The target is a DUF4340 domain-containing protein from Anaerolineae, possibly a single domain of it: MNELIEVTYTSDAGSILPELQWHEEIIVNEDAVTFLRNGKTPDTKVNAGTWNVQTDEKTLQALFSALKNVDCANIKRIEPTDPPDGGGTETYILRFADETTCSLYFDPGTSYENGDFVVKPVQNFMQALAFPPEALNRYID

The starting binder is a nanobody, numbered sequentially along its chain: DVQLQASGGGSVQAGGSLRLSCVASQNILFMDSLGWYRQVPGSQRERVALIKEVDITYAGSVEGRFTISRDNAKNSIYLQMNNLKPEDSAVYYCRASGRDDYWGQGTQVTVSS

Computed backbone of the complex, before any changes:
Amino acid sequence: MNELIEVTYTSDAGSILPELQWHEEIIVNEDAVTFLRNGKTPDTKVNAGTWNVQTDEKTLQALFSALKNVDCANIKRIEPTDPPDGGGTETYILRFADETTCSLYFDPGTSYENGDFVVKPVQNFMQALAFPPEALNRYID
Amino acid sequence: DVQLQASGGGSVQAGGSLRLSCVASQNILFMDSLGWYRQVPGSQRERVALIKEVDITYAGSVEGRFTISRDNAKNSIYLQMNNLKPEDSAVYYCRASGRDDYWGQGTQVTVSS
């Protein structure tokens, strides 16, 4: 049985000024949730950092339980026919004990057939997180 | 699943002010856009104010009078409405949009002359 060991979400800002562009990751394993944010230039205005995010065991178990039996072979990328101008990107990555991965990459307008079997559990999980106060603002002010 | 609860509406005389609030049941940090919309019966719902990343836009009829803001610590979106006019009377709906769209139930604003 190939065990799910890690879930990673990434998000990158769309077309905005370089000093405002951010990259965010949430990295989840059975023990911990890590949130990081980085800027992309030396003069970034982004509130960069790496934080542990406190979450209860039930919330963590619900995520892994929802994702452990996802059939990655049935998730198929659908290219947009008329993609939007600009916009951010997102990635959802499931990593298994044998080091195989199930990866969904969303540039603007992209969808995945059966992608909600991954996207919805991850989005529900992220929406339930209580981020530390230091992480709540994307920009230094 | 995110639920939005709008409040702060009421009756006010022209020239007055109101502050609308919209509280989300879960964090809104990852929402792509946050906004306020309004609708009078028989008309299409119109966008009043929008936050998209660092960009804030307003409908021309409210620019300079209305201010949208967010408070991620309180999972909240606000609309400060100043110098209200009778034509601002409507049901106001908050919206949070990411991969899915979430709408508040609306709050009535009535401006009397």
């Amino acid at each position: 049985m190939n065990e799910l060991i890690e879930v990673t979400y990434t998000s990158d800002a769309g077309s905005i000024l370089p000093e405002l562009q951010w990259h965010e990751e949430i990295i989840v394993n059975e023990d911990a949730v890590t949130f990081l944010r980085n800027g992309k230039t030396p003069d970034t205005k982004v509130n960069a950092g790496t934080w542990n995010v406190q979450t209860d065991e039930k919330t963590l178990q619900a995520l892994f339980s929802a994702l452990k039996n996802v059939d990655c072979a049935n998730i198929k990328r659908i290219e947009p026919t008329d993609p939007p101008d600009g916009g951010g990107t997102e990635t959802y990555i499931l990593r298994f004990a044998d080091e195989t991965t199930c990866s969904l990459y969303f540039d603007p307008g992209t969808s995945y057939e059966n992608g909600d079997f991954v996207v919805k559990p991850v989005q529900n999980f992220m929406q339930a997180l209580a981020f530390p106060p230091e992480a709540l603002n994307r920009y230094i002010d | 699943d995110v639920q939005l609860q709008a409040s702060g509406g009421g009756s006010v005389q022209a020239g007055g002010s109101l502050r609308l609030s919209c509280v989300a049941s879960q964090n809104i940090l990852f929402m792509d856009s946050l906004g306020w919309y309004r609708q009078v019966p028989g008309s299409q719902r119109e966008r009043v104010a929008l936050i998209k990343e660092v960009d804030i836009t307003y409908a021309g009829s409210v620019e300079g009078r209305f201010t949208i803001s967010r408070d991620n610590a309180k999972n909240s979106i606000y609309l400060q409405m100043n110098n209200l006019k009778p034509e601002d009377s409507a049901v106001y709906y908050c919206r949070a949009s990411g991969r899915d769209d979430y709408w508040g139930q609306g709050t009535q604003v009535t401006v009397s002359s």

All structures and effects of mutations described here come from computer predictions, not measurements.

What does Q26S do in the binder's CDR1, where glutamine rests against the target's Q127? Predicted binding is essentially unchanged. Serine still touches Q127, suggesting that the longer side chain adds little. The starting design remains the parent sequence.

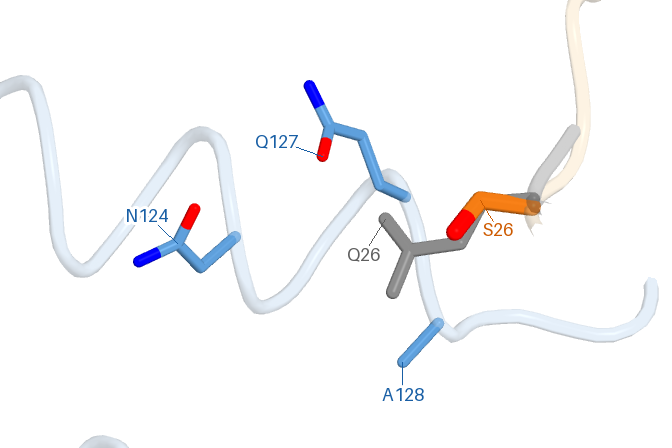
Q26S near the target's N124, Q127 and A128, with the old side chain gray, the new one orange and target residues blue. These views use one predicted model apiece and draw its polar contacts as dashes; only those that persist from model to model count as bonds in the text.

How does L29M fare, replacing a CDR1 leucine that touches the target's F131 and hydrogen-bonds through its backbone to R138? The calculation has no clear preference, so leucine stays. Methionine reaches the target's F35 and L136 as well as F131, but the R138 bond and nearby contacts with Q127 and M126 disappear. Gains and losses may cancel.

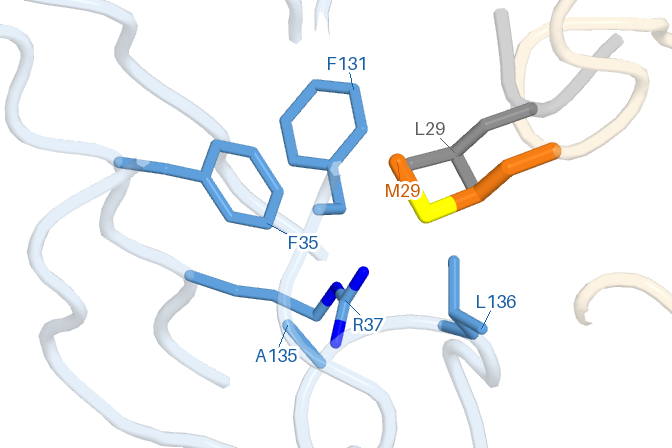
L29M beside the target's F35, F131 and L136.

In CDR2, the binder's E53 lies against the target's W22. What follows from E53W? It is predicted to impair binding and is dropped. The candidate cannot be placed reliably on the target, so contacts offer no explanation, though the bulky ring may be hard to accommodate.

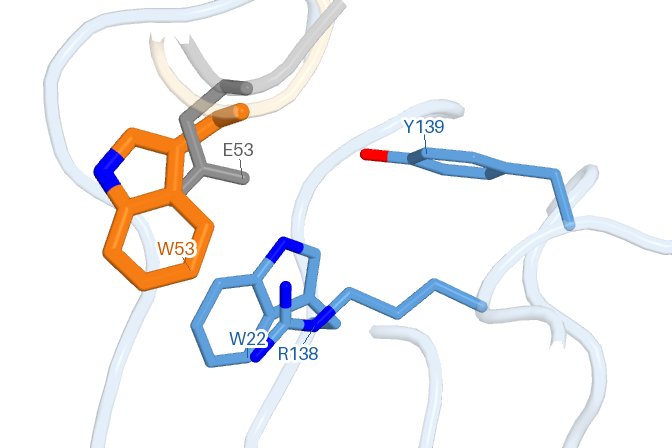
E53W with the target's W22, R138 and Y139.

The binder's R99, in CDR3, forms a salt bridge with the target's E90 and touches F106, V119 and Q123. What is the effect of R99W? It is predicted to boost binding, and this candidate becomes the parent sequence. Tryptophan keeps the latter contacts and hydrogen-bonds to the target's D116. Its broad ring probably suits this partly nonpolar patch well enough to offset both the lost salt bridge and the binder's D32 approaching the similarly charged E90.

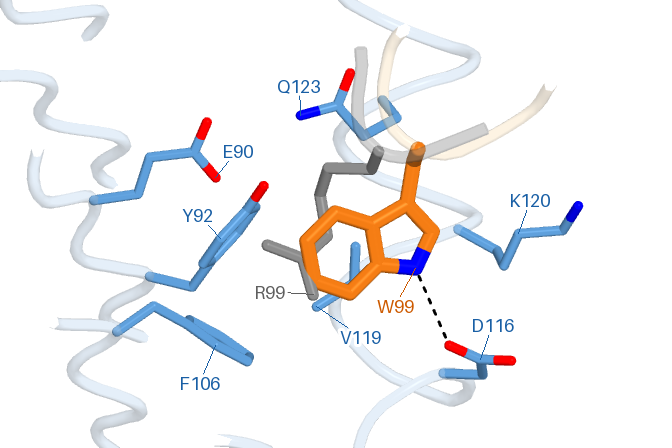
R99W among the target's E90, F106, D116, V119 and Q123.

What happens with W99G, which removes the ring lying against the target's F106, V119 and Q123 and bonded to D116? The calculation disfavors it, and tryptophan stays. Glycine only grazes the target's K120 and Q123. New contacts from the binder's M31 and E53 apparently cannot replace the surface that the ring covered.

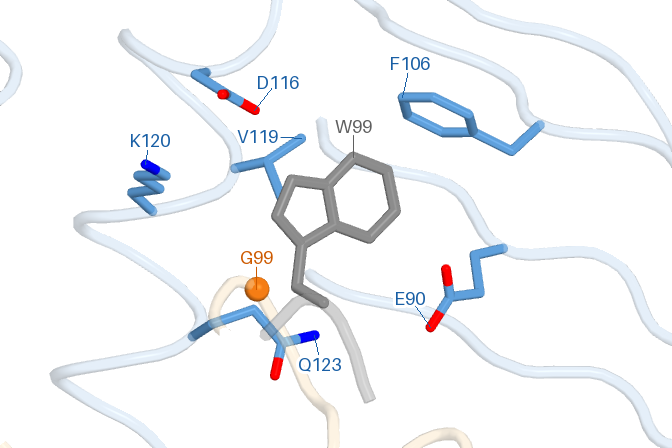
W99G near the target's F106, D116, K120 and Q123.

The binder's N27, in CDR1, hydrogen-bonds to the backbone of the target's M126, Q127 and L129 and touches Q127 and F131. How does N27L compare? It is predicted to improve binding and joins R99W in the parent sequence. Leucine gives up the side-chain bonds but keeps a backbone bond to Q127 and both contacts. The binder's L29 now reaches the target's L136 and R138, and W99 reaches Y9, while F30 leaves Y9 and F35. The benefit may come from this resettling as much as from leucine itself.

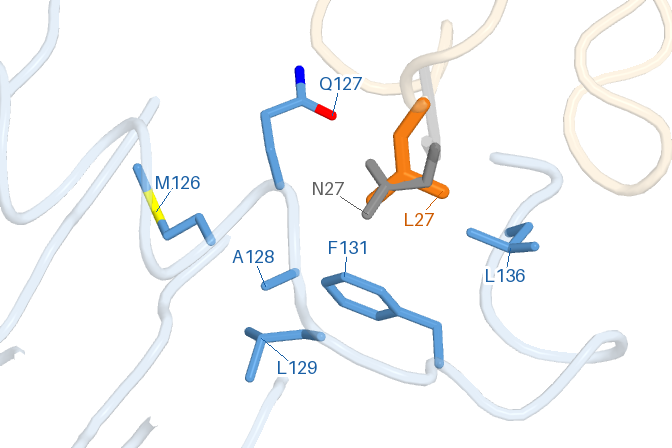
N27L alongside the target's M126, Q127, L129 and F131.

What does F30W do in CDR1, where phenylalanine sits against the target's nonpolar I26, M126 and F131? Predicted binding diminishes, and the mutation is set aside. Tryptophan touches the same residues, while the binder's E53 loses a hydrogen bond to the backbone of the target's G14. In this sequence, the larger ring may shift the binder without gaining anything.

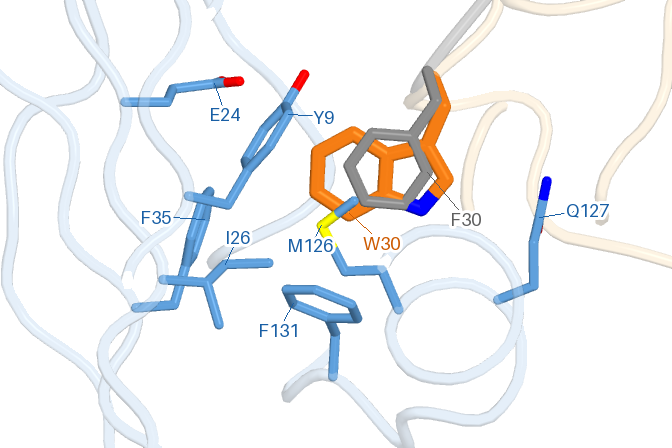
F30W with the target's I26, M126 and F131.

How do L29K, F30W and V54L fare together? The binder's L29 touches the target's F131, L136 and R138, F30 meets I26, M126 and F131, and V54 in CDR2 meets I16, L20 and Y139. The calculation strongly disfavors this candidate, leaving the parent sequence unchanged. No dependable complex emerges. Lysine might be unwelcome beside nonpolar residues and the positive R138, but its effect cannot be separated from the others.

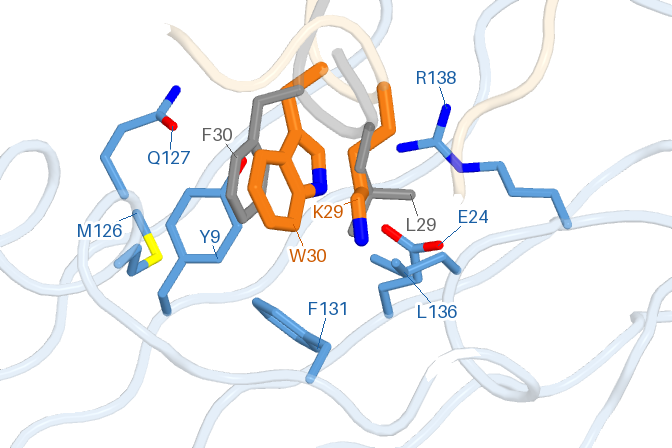
F30W and L29K, laid onto the parent's pose, near the target's M126, F131, L136 and R138.

What results from S33T, E53I and W99F? The binder's S33, in CDR1, has no consistent target contact, and E53 bonds to the backbone of the target's G14. W99 now lies against the target's Y9, Q123 and M126 and hydrogen-bonds to E90. The combination is predicted to impair binding severely and is discarded. Its placement is uncertain. Neither isoleucine nor phenylalanine can make side-chain hydrogen bonds, which may contribute, though no single cause is established.

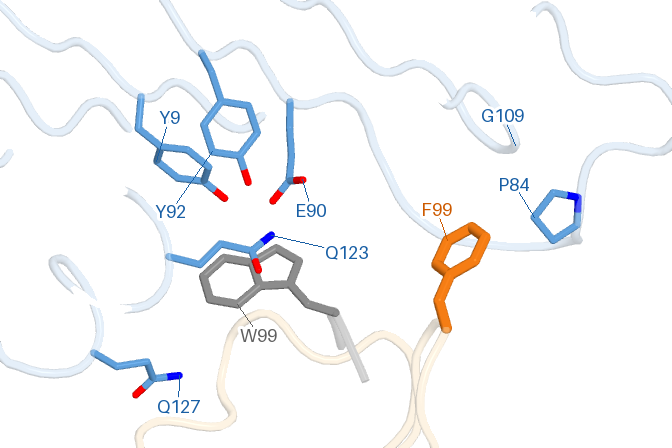
W99F, laid onto the parent's pose, near the target's Y9, E90 and Q123.

The binder's V54 nestles against the target's I16, L20 and Y139. What does V54Y bring? It is predicted to diminish binding, so valine remains. Tyrosine keeps L20 and Y139 but loses I16, and the neighboring E53 loses its bond to the target's G14. The larger side chain plausibly nudges CDR2 out of place.

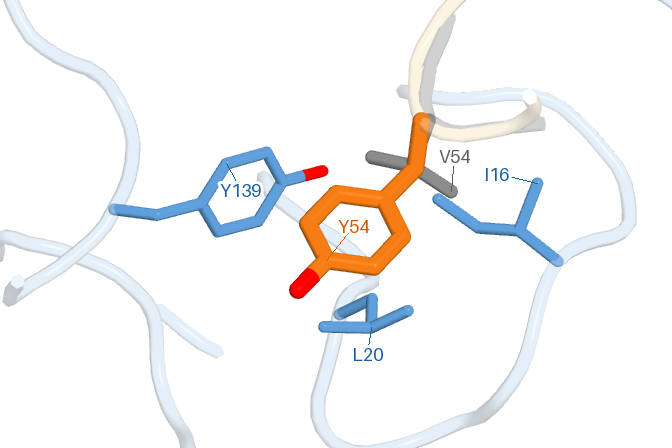
V54Y beside the target's I16, L20 and Y139.

What is the outcome of L27F, F30I and D100R? The binder's L27 meets the target's Q127 and F131, F30 occupies the I26, M126 and F131 patch, and D100 in CDR3 forms a salt bridge with K120. Predicted binding falls sharply, and none is kept. The calculation finds no trustworthy arrangement. Replacing an attraction to K120 with possible repulsion is one suspect, but reshaping CDR1 could matter as much.

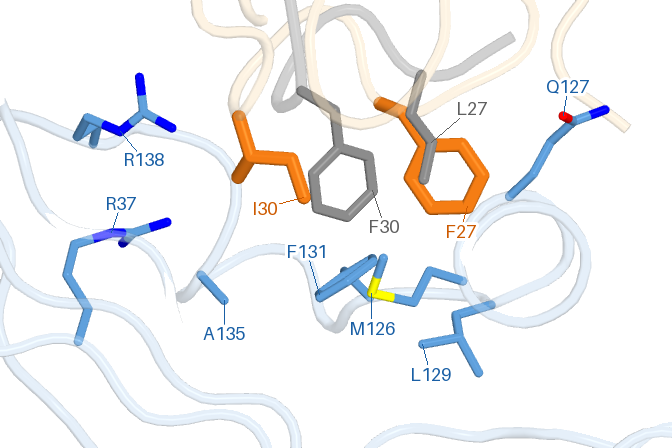
L27F and F30I near the target's M126, Q127 and F131.

The backbones of the binder's L27 and L29 hydrogen-bond to the target's Q127 and R138, respectively, while K52 in CDR2 makes no persistent contact. How do L27P, L29P and K52S perform? They are heavily disfavored by the calculation and are dropped. The binding geometry is unresolved. Proline lacks a backbone NH and restricts loop shape, so it may disrupt CDR1, although neither proline is tested alone.

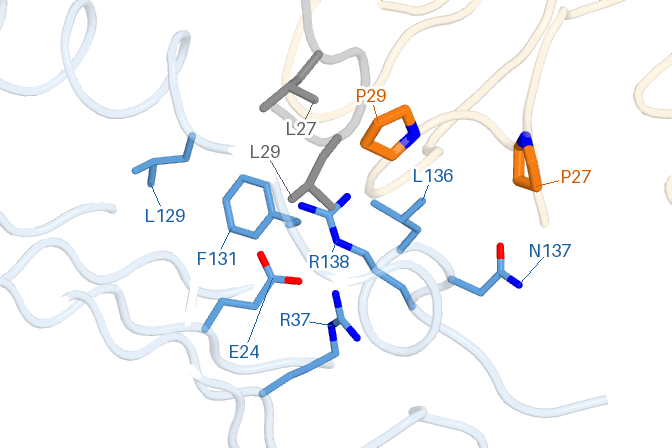
L29P and L27P near the target's F131, L136 and R138.

What about W99Y, exchanging the ring that meets the target's Y9, Q123, M126 and E90 for another aromatic? The mutation is predicted to impair binding, and tryptophan is retained. Tyrosine settles instead against the target's D116, V119 and K120, hydrogen-bonding to D116. The binder's L27 loses Q127, L29 loses L136, and D32 approaches the negative E90. Tryptophan's particular shape thus seems to help keep CDR1 seated too.

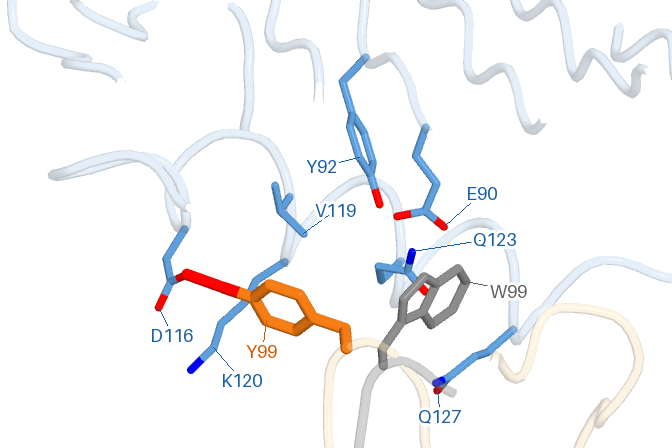
W99Y among the target's E90, D116, V119 and K120.

How does a candidate with L27N, L29R and V54L compare? These replace the binder's leucines beside the target's Q127, F131, L136 and R138, and its valine beside I16, L20 and Y139. A large loss of binding is predicted, so the parent sequence stands. No credible complex is obtained. As with lysine, a positive residue 29 near the target's R138 may be at fault, but both of those candidates also carry V54L.

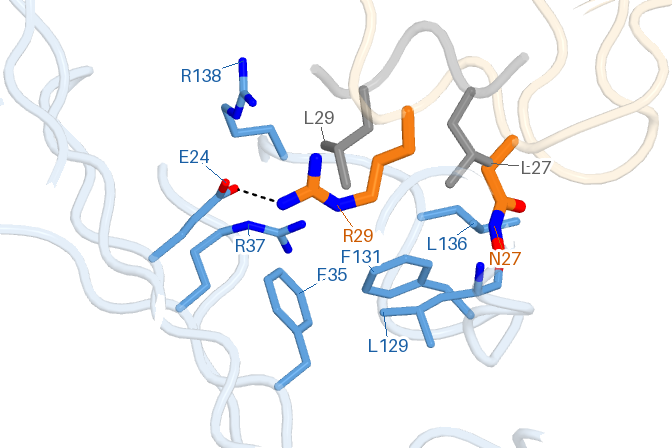
L29R and L27N near the target's F131, L136 and R138.

What do L27T, L29Q and F30L do to CDR1? All three original residues touch the target's F131, with L27 also meeting Q127, L29 meeting L136 and R138, and F30 meeting I26 and M126. The calculation strongly disfavors the set, and it is not carried forward. With no reliable placement, the cause is uncertain. A polar residue 29 and a smaller residue 30 could leave the nonpolar patch poorly covered.

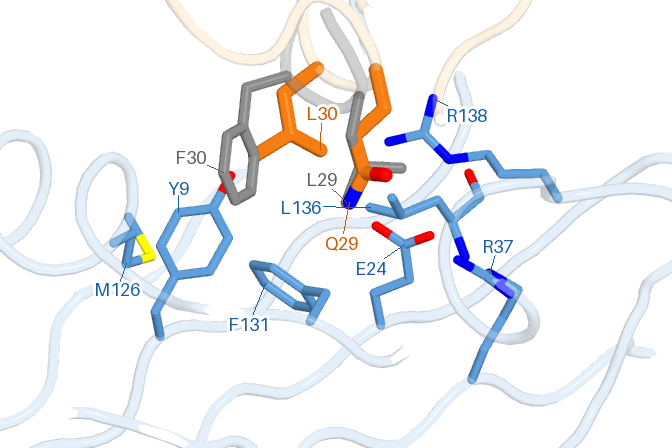
L29Q and F30L, laid onto the parent's pose, near the target's M126, F131 and L136.

What happens with L27T, F30W and G98R? The binder's L27 touches the target's Q127 and F131, F30 touches I26, M126 and F131, and G98 in CDR3 has no regular partner. This candidate is predicted to boost binding and becomes the parent sequence. Threonine keeps the backbone bond to the target's Q127. Tryptophan adds F35, Q127 and a hydrogen bond to the M126 backbone. Arginine hydrogen-bonds to the target's Y9 and S11 and forms a salt bridge with E90, despite lying near the positive R138. These gains apparently outweigh the binder's L29 losing R138 and E53 losing G14. Since F30W alone is disfavored, its effect seems to depend on its companions, and no one mutation can take the credit.

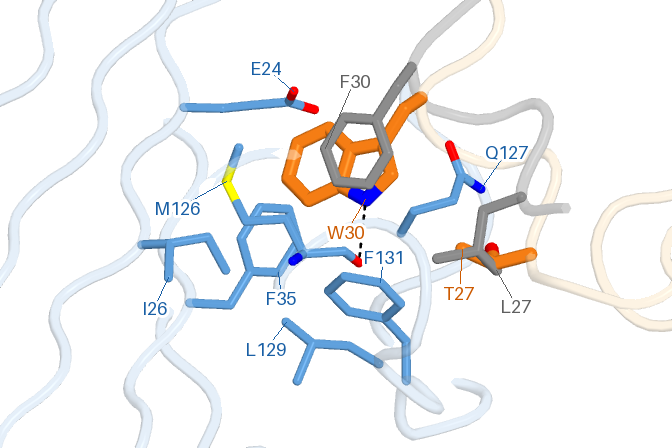
F30W and L27T with the target's I26, F35, M126, Q127 and F131.

That candidate is the best overall. It differs from the start by N27T, F30W, G98R and R99W, has a confidently modelled interface, and is predicted to bind far better.

Its sequence is: DVQLQASGGGSVQAGGSLRLSCVASQTILWMDSLGWYRQVPGSQRERVALIKEVDITYAGSVEGRFTISRDNAKNSIYLQMNNLKPEDSAVYYCRASRWDDYWGQGTQVTVSS

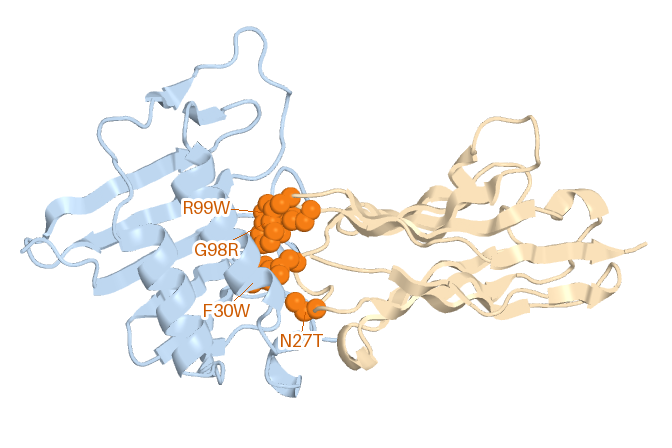
The final complex, with the target pale blue, the binder pale orange and side chains that differ from the start as orange spheres.

For this target, the predictions favor nonpolar coverage from CDR1 combined with polar partners from CDR3. In the binder, leucine or methionine at 29 suits the target's F131 and L136, and an aromatic at 30 suits I26, M126 and F131, with tryptophan favored only alongside T27 and R98. Position 27 accepts different side chains in designs that keep its backbone bond to the target's Q127. In CDR2, compact valine at 54 fits the target's L20 and Y139. In CDR3, tryptophan at 99 is preferred to arginine, tyrosine or glycine, and the best design also pairs R98 with the target's E90 and D100 with K120.

The predictions argue against tryptophan at binder position 53, tyrosine at 54 and removing the tryptophan at 99. Prolines in CDR1, charged or polar residues at 29, nonaromatic residues at 30 and charge reversal at 100 also deserve caution, though they are disfavored only in combination with other mutations.